Designing a nanobody against RecX

How does a binder hold a surface that mixes oily side chains with exposed backbone? This site on the regulatory protein RecX from Ignavibacteriota offers both. Covering its rings and hydrocarbon is generally favorable, but burying its backbone calls for hydrogen bonds to replace those lost with water. All structures and changes in binding described here are predictions, and none is a measurement.

The target sequence: MQRITAIEPQKRKGRYNVFLDEEFAFGADKETIFHFGLRKNDELSDEKINEIRDYDEFNLGKKTAFSFLGYKPRTEKELIKKLKEKKISVKNIEKTLKVLKDLKYLDDGQYAKMYLEEKLSRKPAGKRLISMKLAEKGIKKEVIENVMASQYSEEKEKKKAKELLIKYLKKVRAKSDLDKKQKCYRFLLSRGFDYEIVKSVCSIESTD

The starting nanobody: EVQLVESGGGLVQAGGSLRLSCVASGINVGERMMAWYRQPPGNERDWVATIFLDYTFYADSVKGRFTVSRDNAKNTLYLQMNSLEPEDTATYYCWDRRSMIWGQGTLVTVSS

The two are predicted to dock like this:
Amino acid sequence: MQRITAIEPQKRKGRYNVFLDEEFAFGADKETIFHFGLRKNDELSDEKINEIRDYDEFNLGKKTAFSFLGYKPRTEKELIKKLKEKKISVKNIEKTLKVLKDLKYLDDGQYAKMYLEEKLSRKPAGKRLISMKLAEKGIKKEVIENVMASQYSEEKEKKKAKELLIKYLKKVRAKSDLDKKQKCYRFLLSRGFDYEIVKSVCSIESTD
Amino acid sequence: EVQLVESGGGLVQAGGSLRLSCVASGINVGERMMAWYRQPPGNERDWVATIFLDYTFYADSVKGRFTVSRDNAKNTLYLQMNSLEPEDTATYYCWDRRSMIWGQGTLVTVSS
């Protein structure tokens, strides 16, 4: 058993230094102190001290997550990376993720839907390119596939490919009709459109 | 259906103040992570401030000048903007983090 001999504010607002038996023991935020009702002369077991420190780290994890998610939408991978940078334990990372998922503020499917909608409204790209970008953000393949199936139909992708091709055709320079088709084909593939969509839109099927 | 309607924008001189309002329906602002964003003319939307429970967070460019708050009885989110500068000129949007719904925006113009 050790006795709290002092609780002193740090320079950083809302954090305190807790002293046990006249020696510095741990830092804690105001919420941790309030939750455990910590006061001068309280006696703490080693087990209780560990419980307090673990709770404080969890509070830091939650505050970090709320700040990070409050700035803009984030994927689960991005949040895990941020929490690791703050030295949050694996156990408290898992607890933090559960809190956010239960509150519905961490949802990679919702992230993918929002990302797709924004991409399609600004500068169209094909399913392959958008799927690759979502995978780079750490979204699981099955989640990406479900979002694409529900939000980016073959017909919609074809429409977007046509829209982009029309703009490209206004500026393309080609030596022949064949050269023109090859340039259109290459352009749409570079934008990540499905092979069958590109063939249909560029009339490449007639040259097979 | 989630709806967010911003108001309180207008023309103000540098150094002045404005208070923006965002009236919500279909959600309870007291239970939601909500934010203000702004879109300067010809630019992307920039995050301004977020409120969730007792937490508030601010972009560095507005910290100390802007205050986000809410009135749960009126289901309304507020942005108090003080010491306004010409670079604060933008369309201001409120946003519900969970539904990802935006308001229609309110224009703030700060003249020099």

Numbering is sequential along each chain, with no antibody scheme. Initially, binder M33, F52, Y55 and F57 surround target F66, while binder Y37, W47 and T50 hydrogen-bond to the backbone of target G70 or Y71. Each variant is compared with the parent sequence, the best design so far.

What happens with D to G at position 54 and R to F at position 97? The variant is far less likely to bind, by the model. Binder D54 has no steady contact, but R97 hydrogen-bonds to the backbone of target L69 and Y105. Phenylalanine's side chain cannot, a possible cause, though no reliable structure emerges.

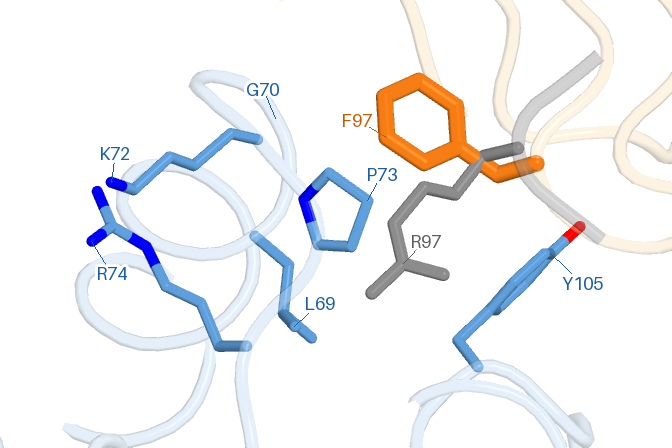
R to F at position 97 is shown near target L69 and Y105, with the old side chain gray, the new orange and target residues blue. Here and below, any dashes link polar atoms that lie close in one sampled model; a bond that most other predictions lack is treated as absent in the text.

How about M to V at position 33, T to A at 50 and F to P at 57? Together they are predicted to destabilize the complex greatly. The new contacts are uncertain, but smaller side chains may uncover target F66, and alanine lacks threonine's hydroxyl for bonding to target G70.

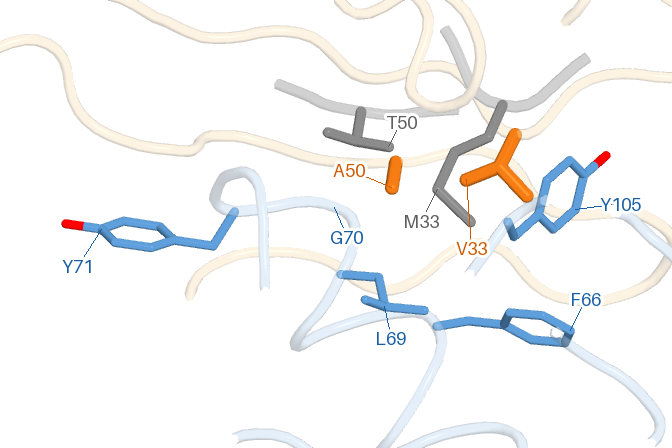
M to V at position 33 and T to A at 50 appear beside target F66, G70 and Y105.

What follows from R to H at position 32, A to Y at 35 and F to Y at 52? A much weaker binder is expected, with no dependable placement. Binder R32 and A35 only graze the target, whereas F52 nestles against target F66, L103 and Y105. Either tyrosine might crowd the interface.

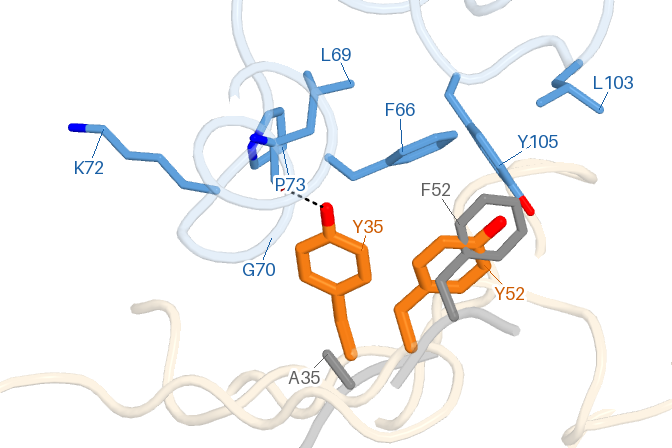
F to Y at position 52 and A to Y at 35 appear with target F66, G70 and L103.

And F to V at position 52 with F to S at 57? This pair is predicted to destabilize the complex. Valine keeps target F66 but loses L103 and Y105, and serine only brushes target S67. New packing elsewhere, including binder L53 against target F66, apparently cannot replace the two rings.

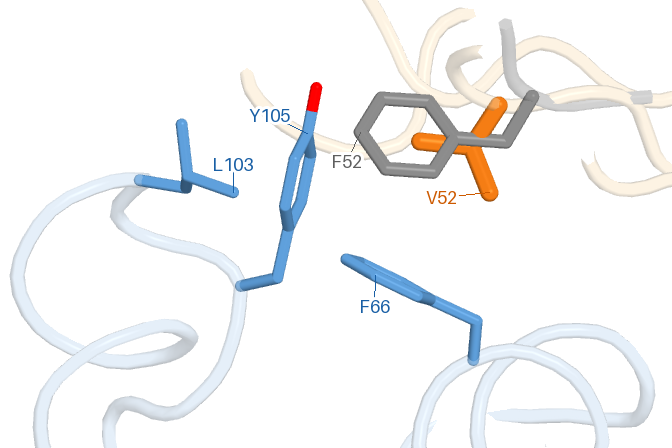
F to V at position 52 is shown with target F66, L103 and Y105.

What of T to V at position 50, Y to G at 55 and R to F at 97? By the model, binding becomes far less likely. The arrangement is unresolved, but the substitutions remove polar groups suited to the target backbone and a ring that rests on target K63 and F66.

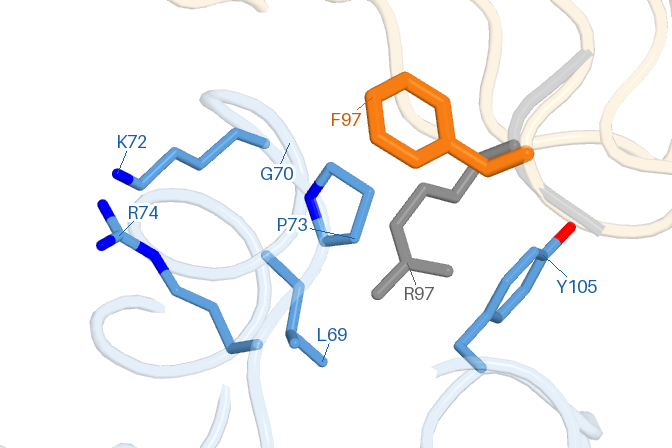
R to F at position 97 is overlaid on the parent structure near target L69 and Y105.

How do F to Y at position 52, Y to F at 55 and R to K at 98 fare? They give a much weaker predicted binder, without a trustworthy structure. Hydroxyl placement around target F66 may matter, or lysine may not reproduce arginine's hydrogen bond to the backbone of target L103.

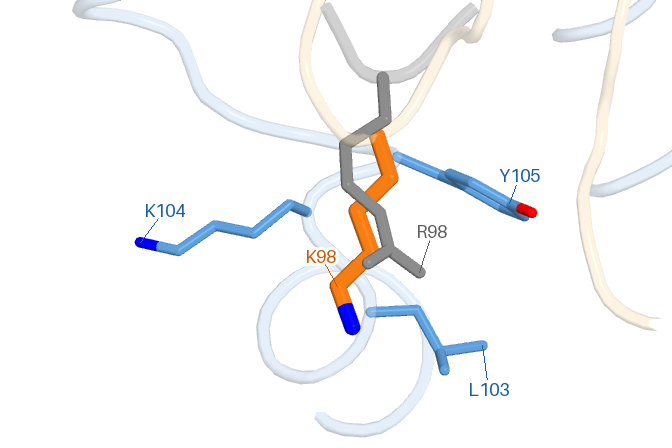
R to K at position 98 appears beside target L103, K104 and Y105.

What about M to I at position 34, W to R at 95 and M to F at 100? These are predicted to stabilize the complex, and all enter the parent sequence. Binder position 95 trades packing on target P73 for a salt bridge with target E118. Phenylalanine covers target P73, Q110 and M114 as methionine does, and position 34 still lacks steady contact. Binder R97 shifts from target Y105 toward G70 and K72, while binder Y37 loses its hydrogen bond. No substitution can be credited alone.

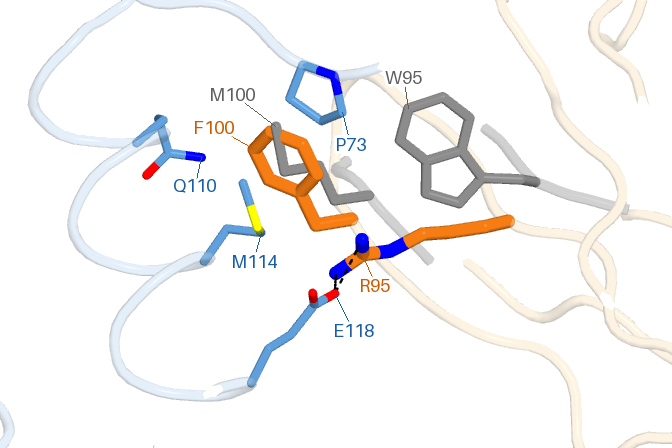
M to F at position 100 and W to R at 95 appear with target P73, M114 and E118.

What comes of R to Y at position 97, R to T at 98 and F to D at 100? Strong destabilization is predicted, leaving the new contacts unknown. Both arginines are replaced, and aspartate may pay a penalty for burying charge against target P73 and M114.

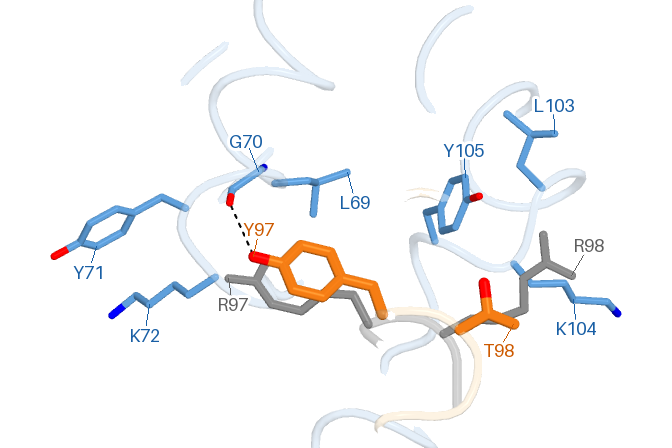
R to Y at position 97 and R to T at 98 appear near target G70, K104 and Y105.

And R to A at position 95, R to V at 97 and R to W at 98? The model finds this variant far less likely to bind and cannot place it reliably. Alanine cannot keep the salt bridge to target E118, nor valine's side chain the hydrogen bonds to target L69 and G70, so lost polar contacts may contribute.

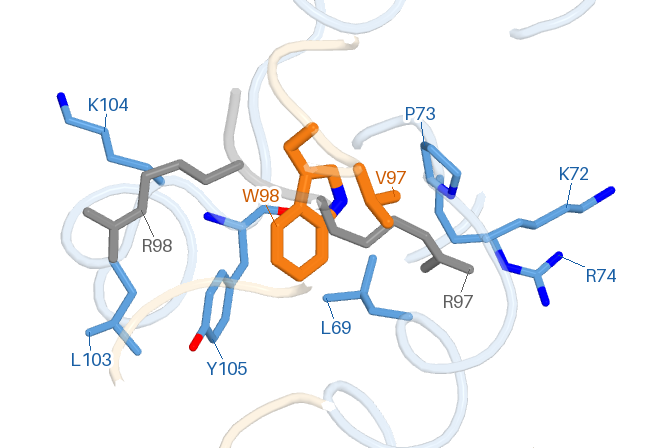
R to W at position 98 and R to V at 97 appear near target L69, K104 and Y105.

Where do Y to F at position 58, R to K at 97 and R to E at 98 lead? A much weaker binder is expected, its orientation unclear. Binder Y58 only grazes target Y71. Lysine offers fewer hydrogen-bond donors than arginine, and glutamate reverses the charge against target K104 and Y105; either could matter.

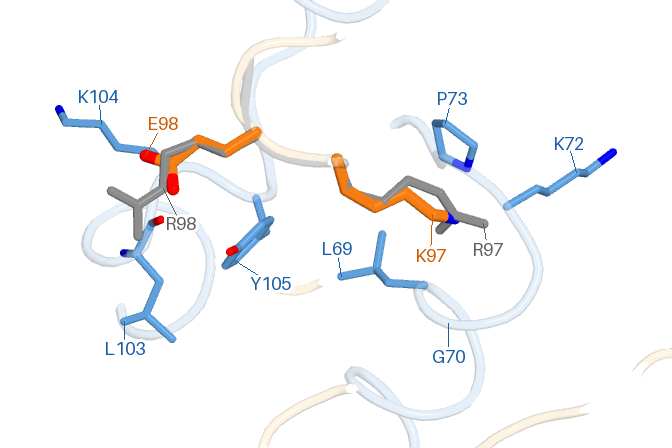
R to K at position 97 and R to E at 98 are overlaid on the parent structure near target G70 and K104.

What happens with R to Q at position 97 and F to M at 100? A stronger binder is expected, and this becomes the parent sequence. Glutamine keeps the hydrogen bond to target G70 while releasing L69 and K72. The restored methionine touches target P73 and M114, but not Q110. Binder Y37 regains its bond to target Y71, and binder R95 loses its salt bridge. A compact amide may suit this backbone better, though the two substitutions are not tested separately.

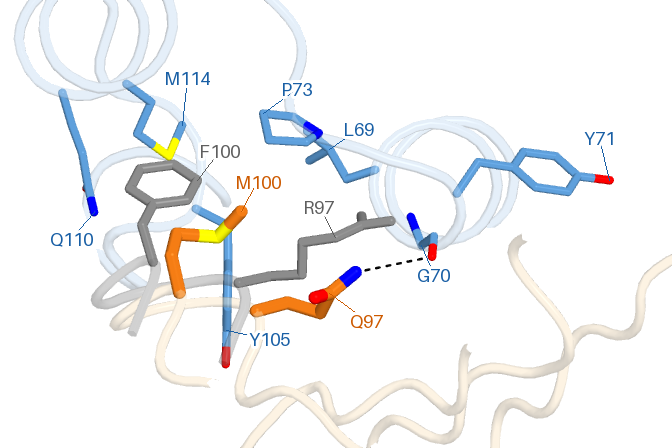
R to Q at position 97 and F to M at 100 appear with target G70, P73 and M114.

How about F to G at position 52, F to L at 57 and R to Y at 95? The model makes binding far less likely and settles on no arrangement. Binder R95 now scarcely meets the target, so suspicion falls on removing two rings from around target F66.

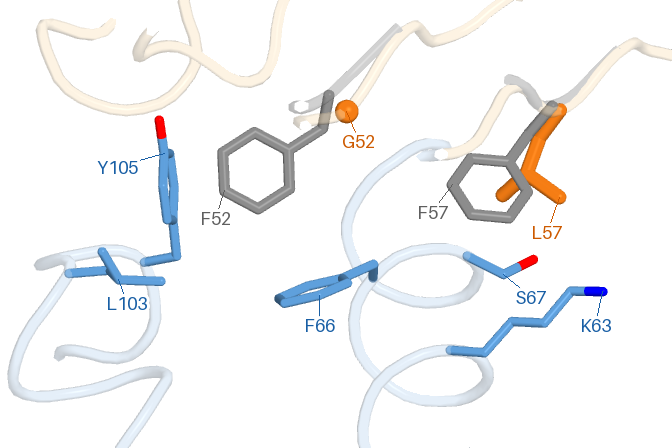
F to L at position 57 and F to G at 52 are overlaid on the parent structure around target F66.

What do M to V at position 33 and F to Y at 52 do? They are predicted to destabilize the complex severely, and the new contacts are uncertain. Valine may not span target F66, L69 and Y105 as methionine does, while tyrosine may bury an unpartnered hydroxyl near target L103.

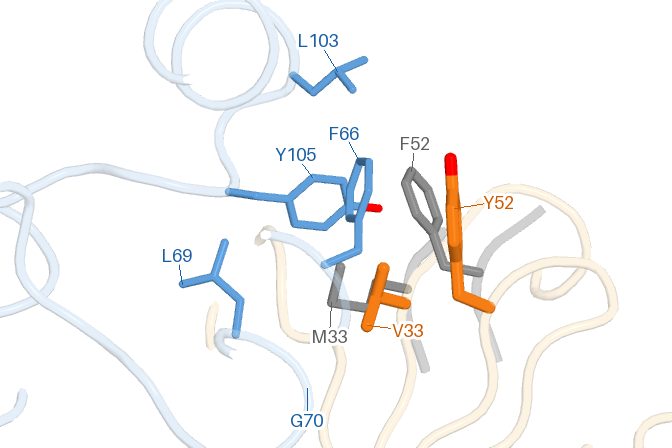
M to V at position 33 and F to Y at 52 appear with target F66, L103 and Y105.

What of F to Y at position 57, Y to F at 58 and R to H at 98? This variant is expected to bind much more weakly. Histidine still lies against target K104 and Y105, but the hydrogen bonds to target L103 and Q110 disappear. Binder position 57 keeps target S67 but loses F66, binder F52 loses target L103, and position 58 remains without steady contact. These losses plausibly add up.

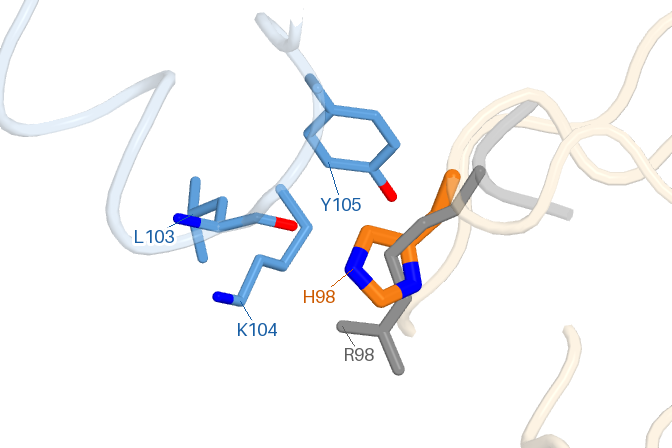
R to H at position 98 is shown beside target L103, K104 and Y105.

And Y to R at position 58 with R to G at 98? Binding is less likely, by the model. Neither residue at 58 makes steady contact, while glycine gives up the hydrogen bonds to target L103 and Q110 and merely skims K104 and Y105. Losing binder R98 is the likelier cause.

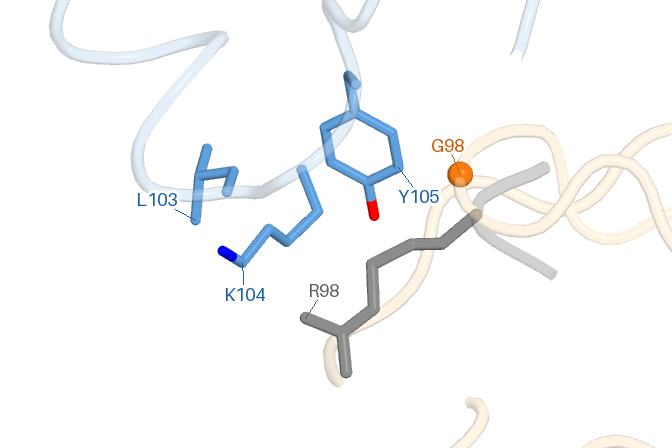
R to G at position 98 is shown near target L103, K104 and Y105.

How do E to Y at position 31, T to D at 50 and R to L at 98 fare? The prediction is a greatly destabilized complex with no reliable geometry. Binder E31 only brushes target Y105. Aspartate may suit the backbone of target G70 poorly, and leucine's side chain cannot hydrogen-bond to target L103.

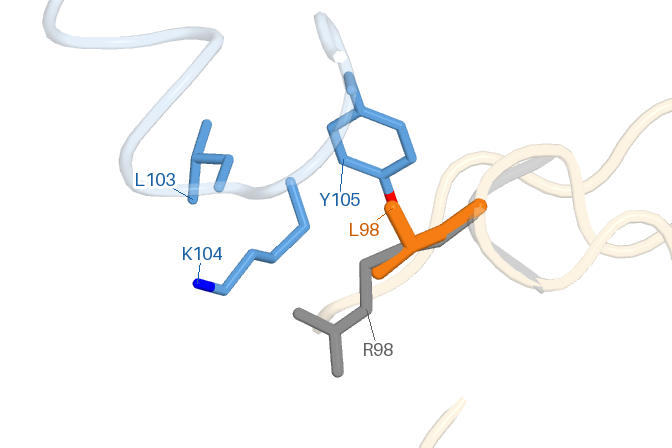
R to L at position 98 is overlaid on the parent structure beside target L103, K104 and Y105.

The best design carries M to I at position 34, W to R at 95 and R to Q at 97. Its interface is modelled with confidence, and it is expected to be a much stronger binder than the starting nanobody.

Its sequence: EVQLVESGGGLVQAGGSLRLSCVASGINVGERMIAWYRQPPGNERDWVATIFLDYTFYADSVKGRFTVSRDNAKNTLYLQMNSLEPEDTATYYCRDQRSMIWGQGTLVTVSS

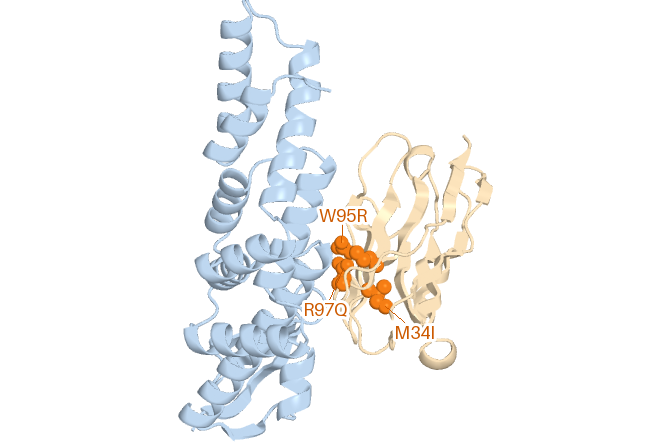
The whole final complex shows the target pale blue, the binder pale orange and side chains that differ from the start as orange spheres.

So what does this target want? The predictions favor a flexible hydrophobic M33 and aromatic F52, Y55 and F57 on the binder, gathered around target F66. They favor hydrogen-bonding side chains at binder Y37, W47, T50 and Q97 for the backbone of target G70 and Y71. Binder R98 supplies reach and hydrogen bonding along target L103 to Y105, binder M100 covers target P73 and M114, and the acidic binder E44 pairs with target R122.

The predictions disfavor variants that shrink the side chains around target F66, put tyrosine at binder position 52, put an oily or aromatic residue at 97, or replace R98. Because substitutions always come in groups here, each of these preferences is an inference.